How does a binder grip a surface where greasy side chains sit among polar groups, charges and loops? It has to cover the nonpolar parts while giving any polar group it buries a partner to replace water. That is the problem posed by this site on a bacterial NlpC/P60 domain-containing protein.

Target sequence: MGIETGANCQNFAYELLRHFGRQVPYFRSSNLWDDTEHTITVDQYQPLDLLLFSPTHNAWGAHVAVHVGNDRAIHLSRRVGLAAVWPLAQFAEYPQYRVLLGGKRALFTNSDRSF

The binder is a nanobody (VHH), starting from this sequence: EVQLVESGGGVVQPGGSLRLSCAASGFTINNYAMHWVRQAPGKGPEWVSVIAARFNIALYADSVKGRFTISRDNSKNTLYLQMNSLRPEDTALYYCARTNLNTRLVGPGGYSYDYSSQGTLVTVSS

This is the structural model for those sequences.
């Protein structure tokens, strides 16, 4: 690891959700933001909400982190190339993350009860 | 064969502490999200806590946050729940459960499970 790409941060977030037993399709950031089938948009964050950070109010190429409670989020840090836990306020210290667009919360469905 | 065997339940006074253990066999515990779930008499199951696969990051129900700590010891393949400042409303059957990623059918806390232990009774009596 140590390769900086925007695609890696959202895939890390989706993989982390899977480690908690939550599944969200491997969306690009703008598709995650526009999704209404697998997620809902939230502005009061709970653990496991996906948070989108951008230099603008545009979701294209947005950085995706996972809220872990107590105003902290885990994300793939480009500086270290490893997962890092930051206070939400720390994201605003960087121009590329200064706009928190909002959160996306995974929806649950009973996809098949006949199994 | 996957098995989860819990222990550590008992009777304790309010304000007391207990540590529950859940020994896993047939799989590596660090590779799965692991949960504690409880069921009080006459009530449905209530999700208590989860610890992420591979990461040392845990989430808690609001009712236990600040009092309970989930952890694991990979060398013993064992999950733990440290319960401090116990209250009568913590009285319940406590069991551990493993995340199932092969279904979207959900149980307590909105998580999916495939294996659970039989449960150990915790009684907090005034």
């Amino acid at each position: 690891m140590g390769i900086e790409t925007g695609a890696n941060c959202q895939n890390f977030a989706y993989e982390l959700l899977r480690h908690f037993g939550r599944q969200v399709p491997y969306f690009r950031s703008s598709n995650l933001w526009d999704d209404t089938e697998h997620t809902i948009t939230v502005d009061q964050y709970q653990p496991l909400d996906l948070l989108l950070f951008s230099p603008t109010h545009n979701a294209w190429g947005a950085h995706v982190a996972v809220h872990v409670g107590n105003d902290r989020a885990i994300h793939l840090s480009r500086r270290v190339g490893l997962a890092a836990v930051w206070p939400l306020a720390q994201f605003a210290e960087y121009p590329q993350y200064r706009v928190l667009l909002g959160g996306k919360r995974a929806l649950f469905t009973n996809s098949d009860r006949s199994f | 064969e996957v098995q989860l065997v819990e222990s550590g339940g008992g009777v304790v006074q309010p304000g007391g502490s207990l540590r529950l253990s859940c020994a896993a066999s047939g799989f590596t515990i660090n590779n799965y999200a692991m949960h504690w779930v409880r069921q009080a008499p006459g009530k449905g199951p209530e999700w208590v806590s989860v610890i992420a696969a591979r990461f040392n990051i845990a989430l808690y129900a609001d009712s236990v946050k600040g009092r309970f700590t989930i952890s694991r010891d990979n060398s013993k393949n064992t999950l733990y729940l440290q319960m401090n400042s116990l209250r009568p409303e913590d009285t319940a059957l406590y069991y551990c459960a493993r995340t199932n990623l092969n279904t979207r059918l959900v149980g307590p806390g909105g998580y999916s499970y495939d294996y659970s232990s039989q449960g150990t009774l915790v009684t907090v009596s005034s």

All structures and binding changes here are computed by a model, and none is measured in the lab. Residues are numbered sequentially along each chain, not by an antibody scheme. Every swap is in the binder, and each variant is built on and compared with the reference, the best design so far.

What happens when L59Y, in the strand following CDR2, is paired with L105F in CDR3? Both swaps replace leucine with an aromatic residue. The starting design has no reliable placement on the target, so the leucines' contacts are unknown.

Result: Predicted binding is weaker, and the start remains the reference. This variant cannot be placed reliably either, so no contacts explain the loss or assign it to one swap.

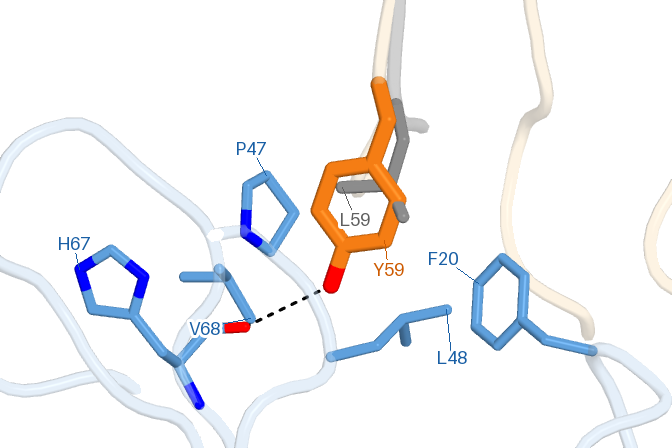
Binder swap L59Y, with the old side chain in gray, the new one in orange, and target residues F20, P47, L48, H67 and V68 in blue. Here and below, any dashes link polar atoms that lie close in one sampled model; the description keeps to bonds found in a majority of the models.

What does L101F do alone? It puts a flat ring in place of a CDR3 leucine whose partners are likewise unknown.

Result: The modelled interaction stays about the same, and the swap is not kept. F101 rests against target G21, a contact that brings no evident advantage in this setting.

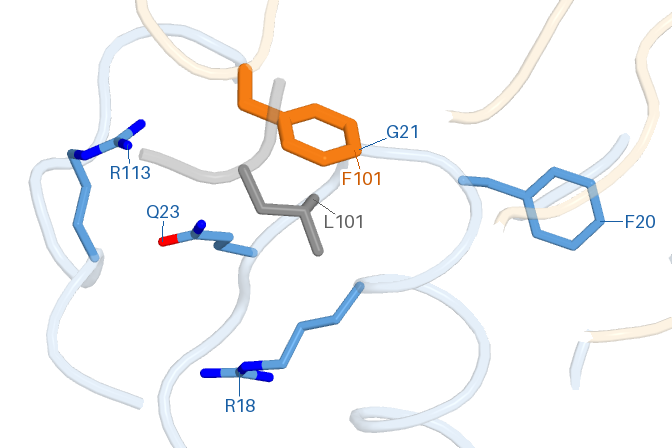
Binder swap L101F with target R18, F20, G21, Q23 and R113.

How does the start respond to L59V with G110V? One swap shortens the leucine after CDR2, and the other gives a CDR3 glycine a branched side chain. Neither old residue has dependable contacts.

Result: The modelled interaction gets weaker, so both swaps are dropped. The binder's position is still uncertain, which leaves the cause open.

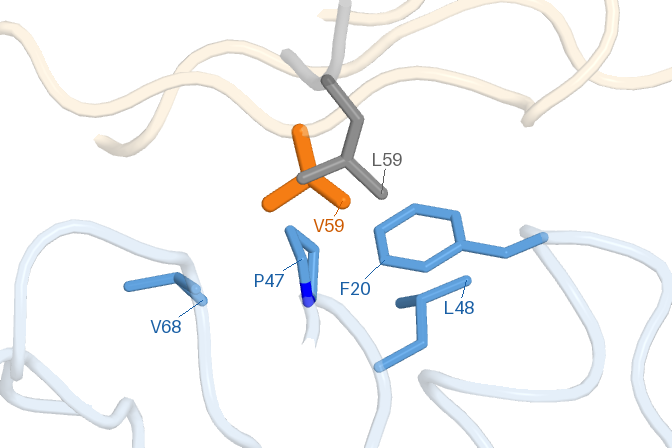
Binder swap L59V with target F20, P47, L48 and V68.

What follows from N102G, which removes a polar side chain from CDR3? The asparagine's contacts cannot be read from the starting model.

Result: Predicted binding is stronger, and this variant becomes the reference. The binder now has a well-defined position, with the G102 backbone hydrogen bonding to target T109. Glycine takes little room and allows unusual backbone angles, either of which may let CDR3 lie close to this target loop.

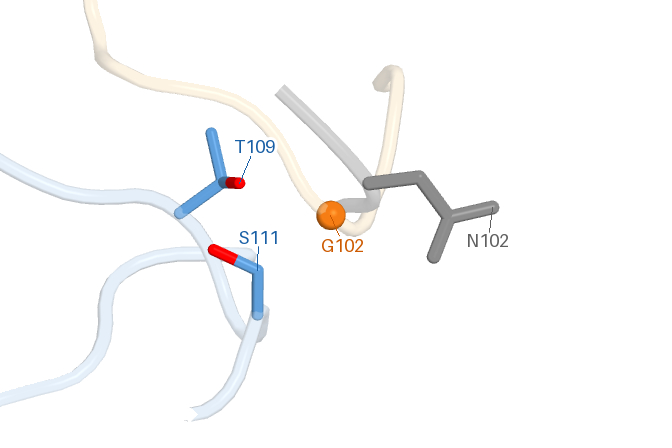
Binder swap N102G near target T109 and S111, with the old binder overlaid on the new pose.

What is the effect of L105A? In the reference, this CDR3 leucine lies against target R22, L107, F108 and T109, and its backbone hydrogen bonds to that of L107.

Result: Predicted binding is much weaker, and the variant, which has no dependable placement, is set aside. Alanine could make the same backbone bond, so the loss probably comes from the missing side-chain packing.

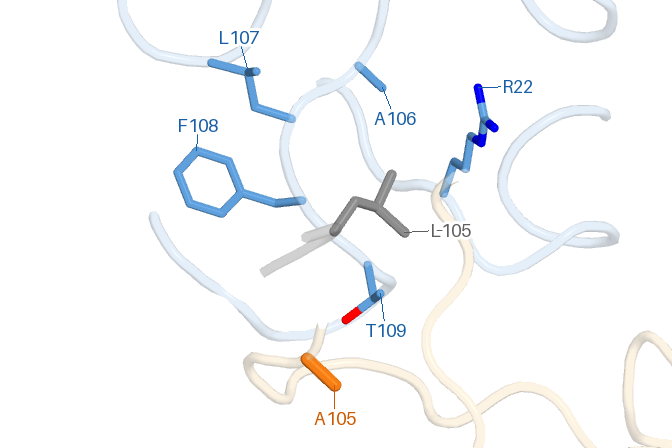
Binder swap L105A overlaid on the reference pose, with target R22, L107, F108 and T109.

How do T99F and T103H fare together in CDR3? Binder T99 only grazes target F20 and G21, while T103 sits against target T109 and hydrogen bonds to it through the backbone.

Result: The modelled interaction gets much weaker, and the reference stands. The model no longer settles on a position for the binder. Either ring could crowd the closely fitting loop, but their effects cannot be separated.

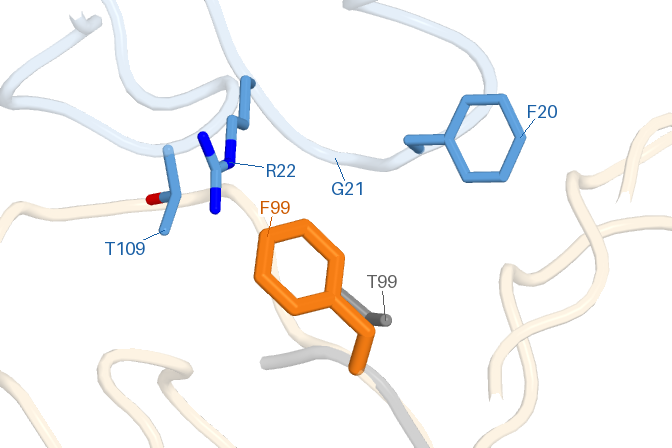
Binder swap T99F overlaid on the reference pose, with target F20, G21, R22 and T109.

What difference does one methyl group make in G102A? The glycine's backbone is hydrogen bonded to target T109.

Result: Predicted binding is far weaker and the placement becomes uncertain, so G102 stays. Both alanine and asparagine do worse than glycine here, suggesting that the loop needs either the empty space or a bend that glycine adopts most easily.

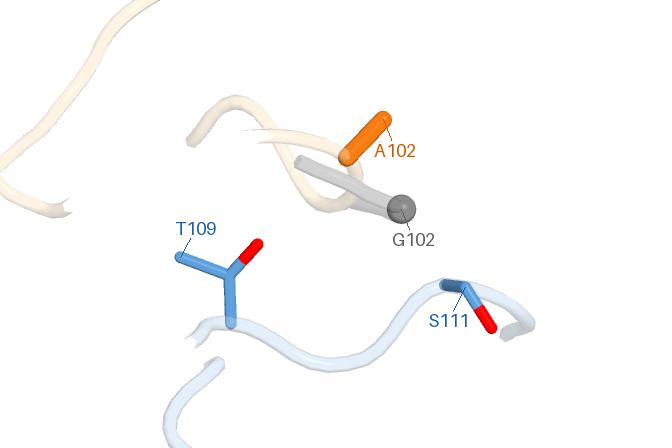
Binder swap G102A with target T109 and S111.

What comes of combining V50S and R54K in the CDR2 region? V50 is in contact with target F20, and R54 brushes target H19.

Result: The modelled interaction gets weaker, and neither swap is carried forward. S50 still meets F20 and K54 lies against H19, but the binder shifts. Its Y111 reaches target F20, while its L101 leaves target N110, and its G102 and T103 lose backbone hydrogen bonds to target T109. Polar serine may suit the F20 ring less well than valine does, though the lysine could also contribute.

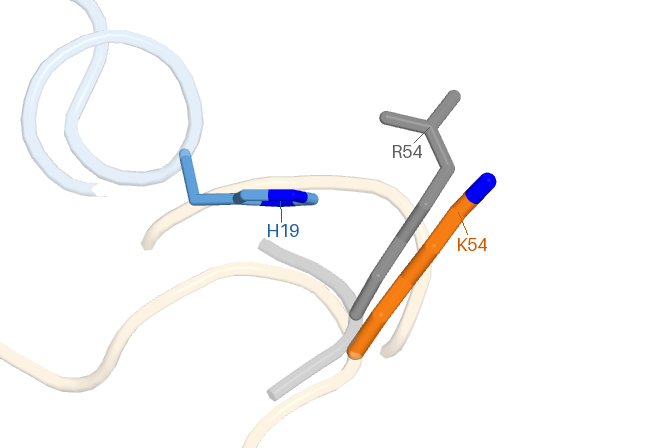
Binder swap R54K with target H19.

How does L105V compare with the reference? Valine is nonpolar but shorter than the leucine, which touches target R22, L107, F108 and T109.

Result: Predicted binding is essentially unchanged, and L105 is retained. V105 keeps the backbone bond to L107 and the packing against L107 and F108, but does not reach R22 or T109. Set beside the alanine variant, this suggests that enough nonpolar bulk against L107 and F108 matters more than the extra reach.

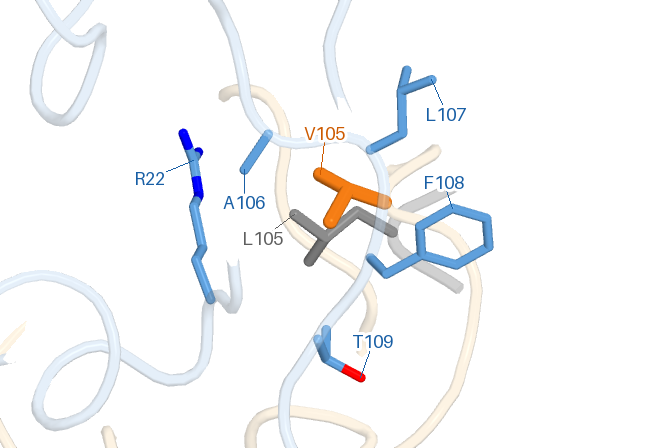
Binder swap L105V with target R22, L107, F108 and T109.

What does R54H change? It trades a long, positive CDR2 side chain, in only faint contact with target H19, for a compact ring.

Result: The modelled interaction holds roughly steady, so the reference keeps R54. H54 lies against target H19 and F115, and binder Y32 gains a hydrogen bond to target R113. Added contacts need not improve a prediction, and arginine itself appears dispensable here.

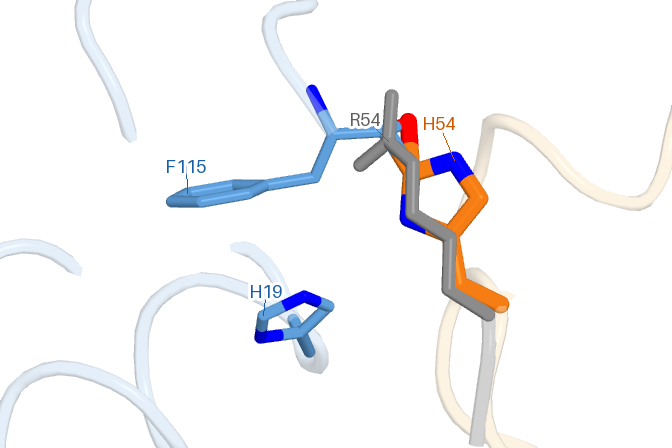
Binder swap R54H with target H19 and F115.

What happens with T103R and L105N together? These CDR3 residues pair their backbones with target T109 and L107, respectively, and both pack against that target loop.

Result: Much weaker predicted binding rules out this variant, whose position is unresolved. Asparagine is close to leucine in size but polar, so it probably makes a poor partner for target L107 and F108. The long, charged arginine may be responsible as well.

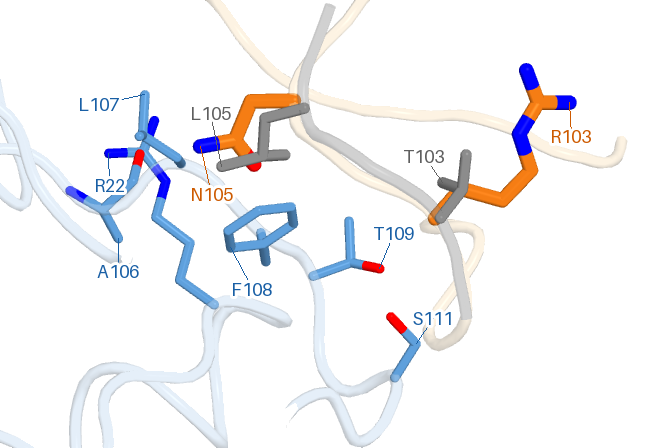
Binder swaps L105N and T103R overlaid on the reference pose, with target R22, L107, F108, T109 and S111.

How does CDR2 take A52I with R54S? The small A52 sits against target H19 and F20, whereas R54 just skims H19.

Result: The modelled interaction gets far weaker, no reliable placement remains, and both swaps are dropped. Since position 54 accepts histidine, a plausible cause is that isoleucine overfills the space beside H19 and F20, although neither swap is tested alone.

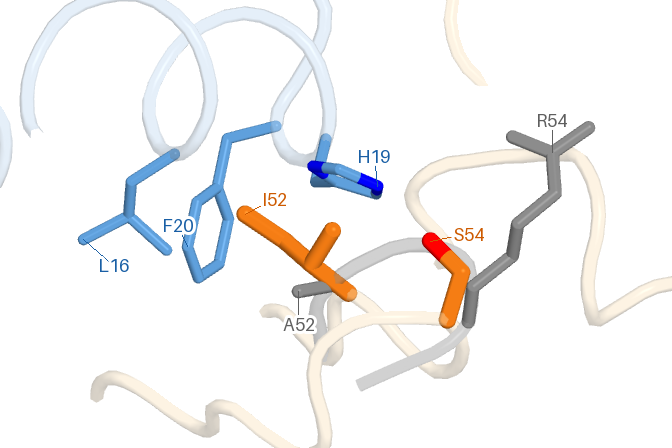
Binder swaps A52I and R54S overlaid on the reference pose, with target L16, H19 and F20.

What do L101F and G110D do in a CDR3 that carries G102? Binder L101 touches target N110, and the backbone of binder G110 hydrogen bonds to target R22.

Result: Predicted binding is much stronger, and both swaps enter the reference. F101 spreads across target N110, D112 and R113, while D110 keeps the backbone bond to R22. Binder T103 adds a hydrogen bond to target T109, and the backbone of binder G109 switches from target R22 to Q46. Binder R98 also comes near target R113, a potentially repulsive pairing.

The broad ring may cover the target loop better than leucine, and aspartate may complement the positive charge of R22. L101F alone makes little difference in the starting design, so the gain could come from D110, from F101 once G102 positions the loop, or from both.

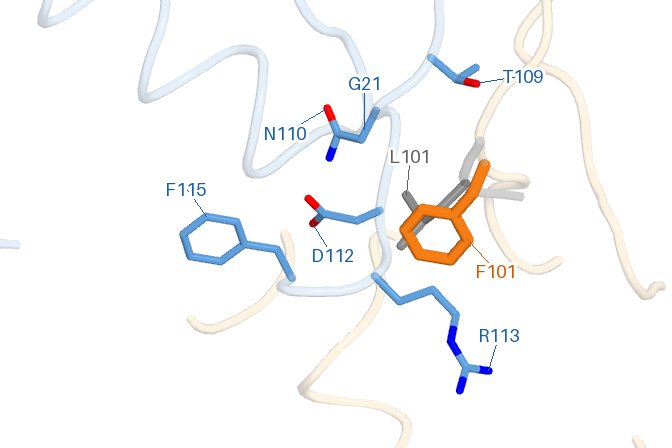
Binder swap L101F with target N110, D112, R113 and neighboring residues.

What is the outcome of F55I with F101N? In CDR2, F55 leans on target H19, while in CDR3, F101 covers target N110, D112 and R113.

Result: The modelled interaction gets much weaker, and both phenylalanines stay. I55 still meets H19, but N101 makes only glancing contact with target G21 and Q23. The binder shifts, and its G102 loses the backbone bonds to target T109 and N110. New contacts from binder A53, P108 and S112 to target H19, I40 and F108, respectively, do not appear to compensate. The pattern points toward loss of the ring at 101, without clearing F55I.

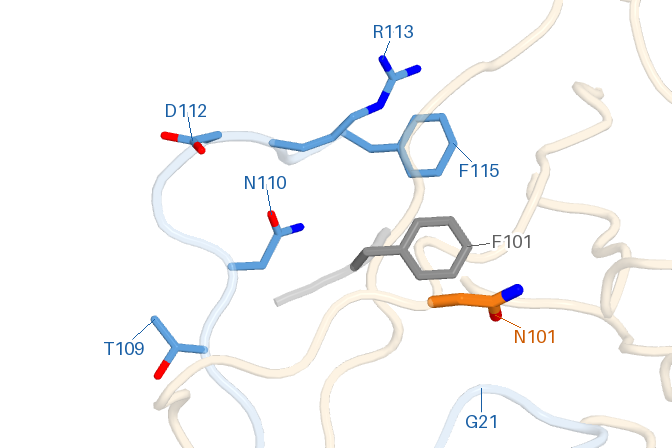
Binder swap F101N with target G21, T109, N110, D112, R113 and F115.

How does L59I fare, moving a branch point without changing size? The leucine after CDR2 lies on a nonpolar patch formed by target F20, P47, L48 and V68.

Result: With stronger predicted binding, this variant becomes the reference. I59 touches the same residues, so its own contacts do not explain the gain. Elsewhere, binder Y32 now meets target S114, binder A53 meets target F115, and binder R54 hydrogen bonds to the F115 backbone. Isoleucine's shape may subtly improve how the binder sits.

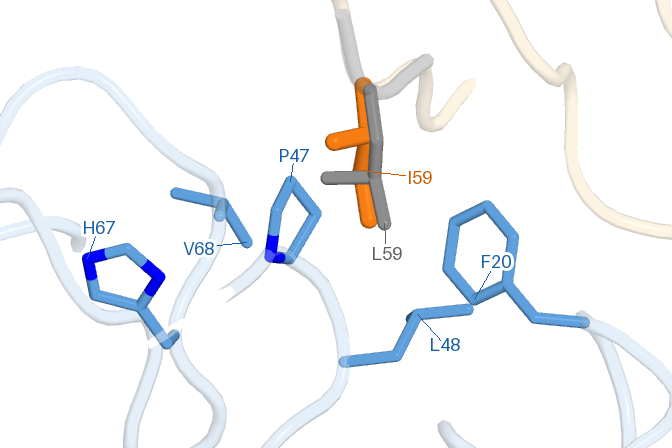
Binder swap L59I with target F20, P47, L48, H67 and V68.

What follows when A52T is paired with F101D? Binder A52 rests against target H19 and F20, and F101 now touches target N110, D112, R113 and S114.

Result: Predicted binding is far weaker, the placement is no longer trustworthy, and the reference is unchanged. Aspartate gives up the ring's surface and could repel target D112, while threonine may crowd H19 and F20. Either could account for the loss.

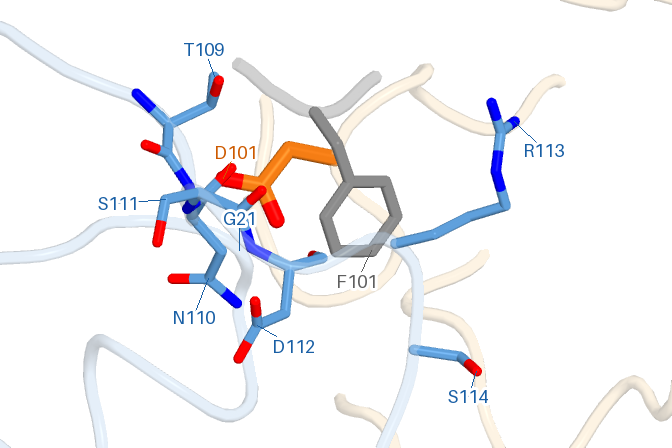
Binder swap F101D overlaid on the reference pose, with target N110, D112, R113, S114 and neighboring residues.

The best design of the series carries L59I, L101F, N102G and G110D. Its predicted binding is much stronger than that of the start, and its interface is modelled with confidence.

Its sequence is: EVQLVESGGGVVQPGGSLRLSCAASGFTINNYAMHWVRQAPGKGPEWVSVIAARFNIAIYADSVKGRFTISRDNSKNTLYLQMNSLRPEDTALYYCARTNFGTRLVGPGDYSYDYSSQGTLVTVSS

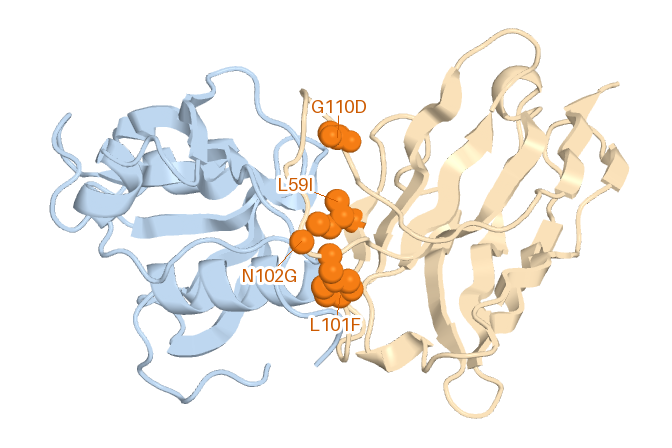
The whole final complex, with the target in pale blue, the binder in pale orange, and side chains that differ from the start as orange spheres.

Against this target, the predictions favor a CDR3 that runs closely along the loop from target L107 to S114, with binder G102, T103 and L105 making backbone hydrogen bonds. Single swaps support glycine at 102 and a medium-sized nonpolar side chain, leucine or valine, at 105. Phenylalanine at 101 and aspartate at 110 are favored as a pair, with their separate shares unresolved.

CDR2 and its neighbors cover target H19, F20 and the adjoining nonpolar patch. Here the predictions prefer isoleucine to leucine at binder position 59 and accept arginine or histidine at 54. Paired swaps suggest, less firmly, keeping a nonpolar V50, a small A52 and an aromatic F55. Binder W47 also touches target P47, and binder D62 and K65 meet target N70, but no variant tests these positions.

The clearest things to avoid in the models are a side chain at binder position 102 and alanine at 105. On the less certain evidence of paired swaps, the predictions also disfavor extra bulk at 52, 99 or 103, and small polar or charged residues at 50, 101 or 105.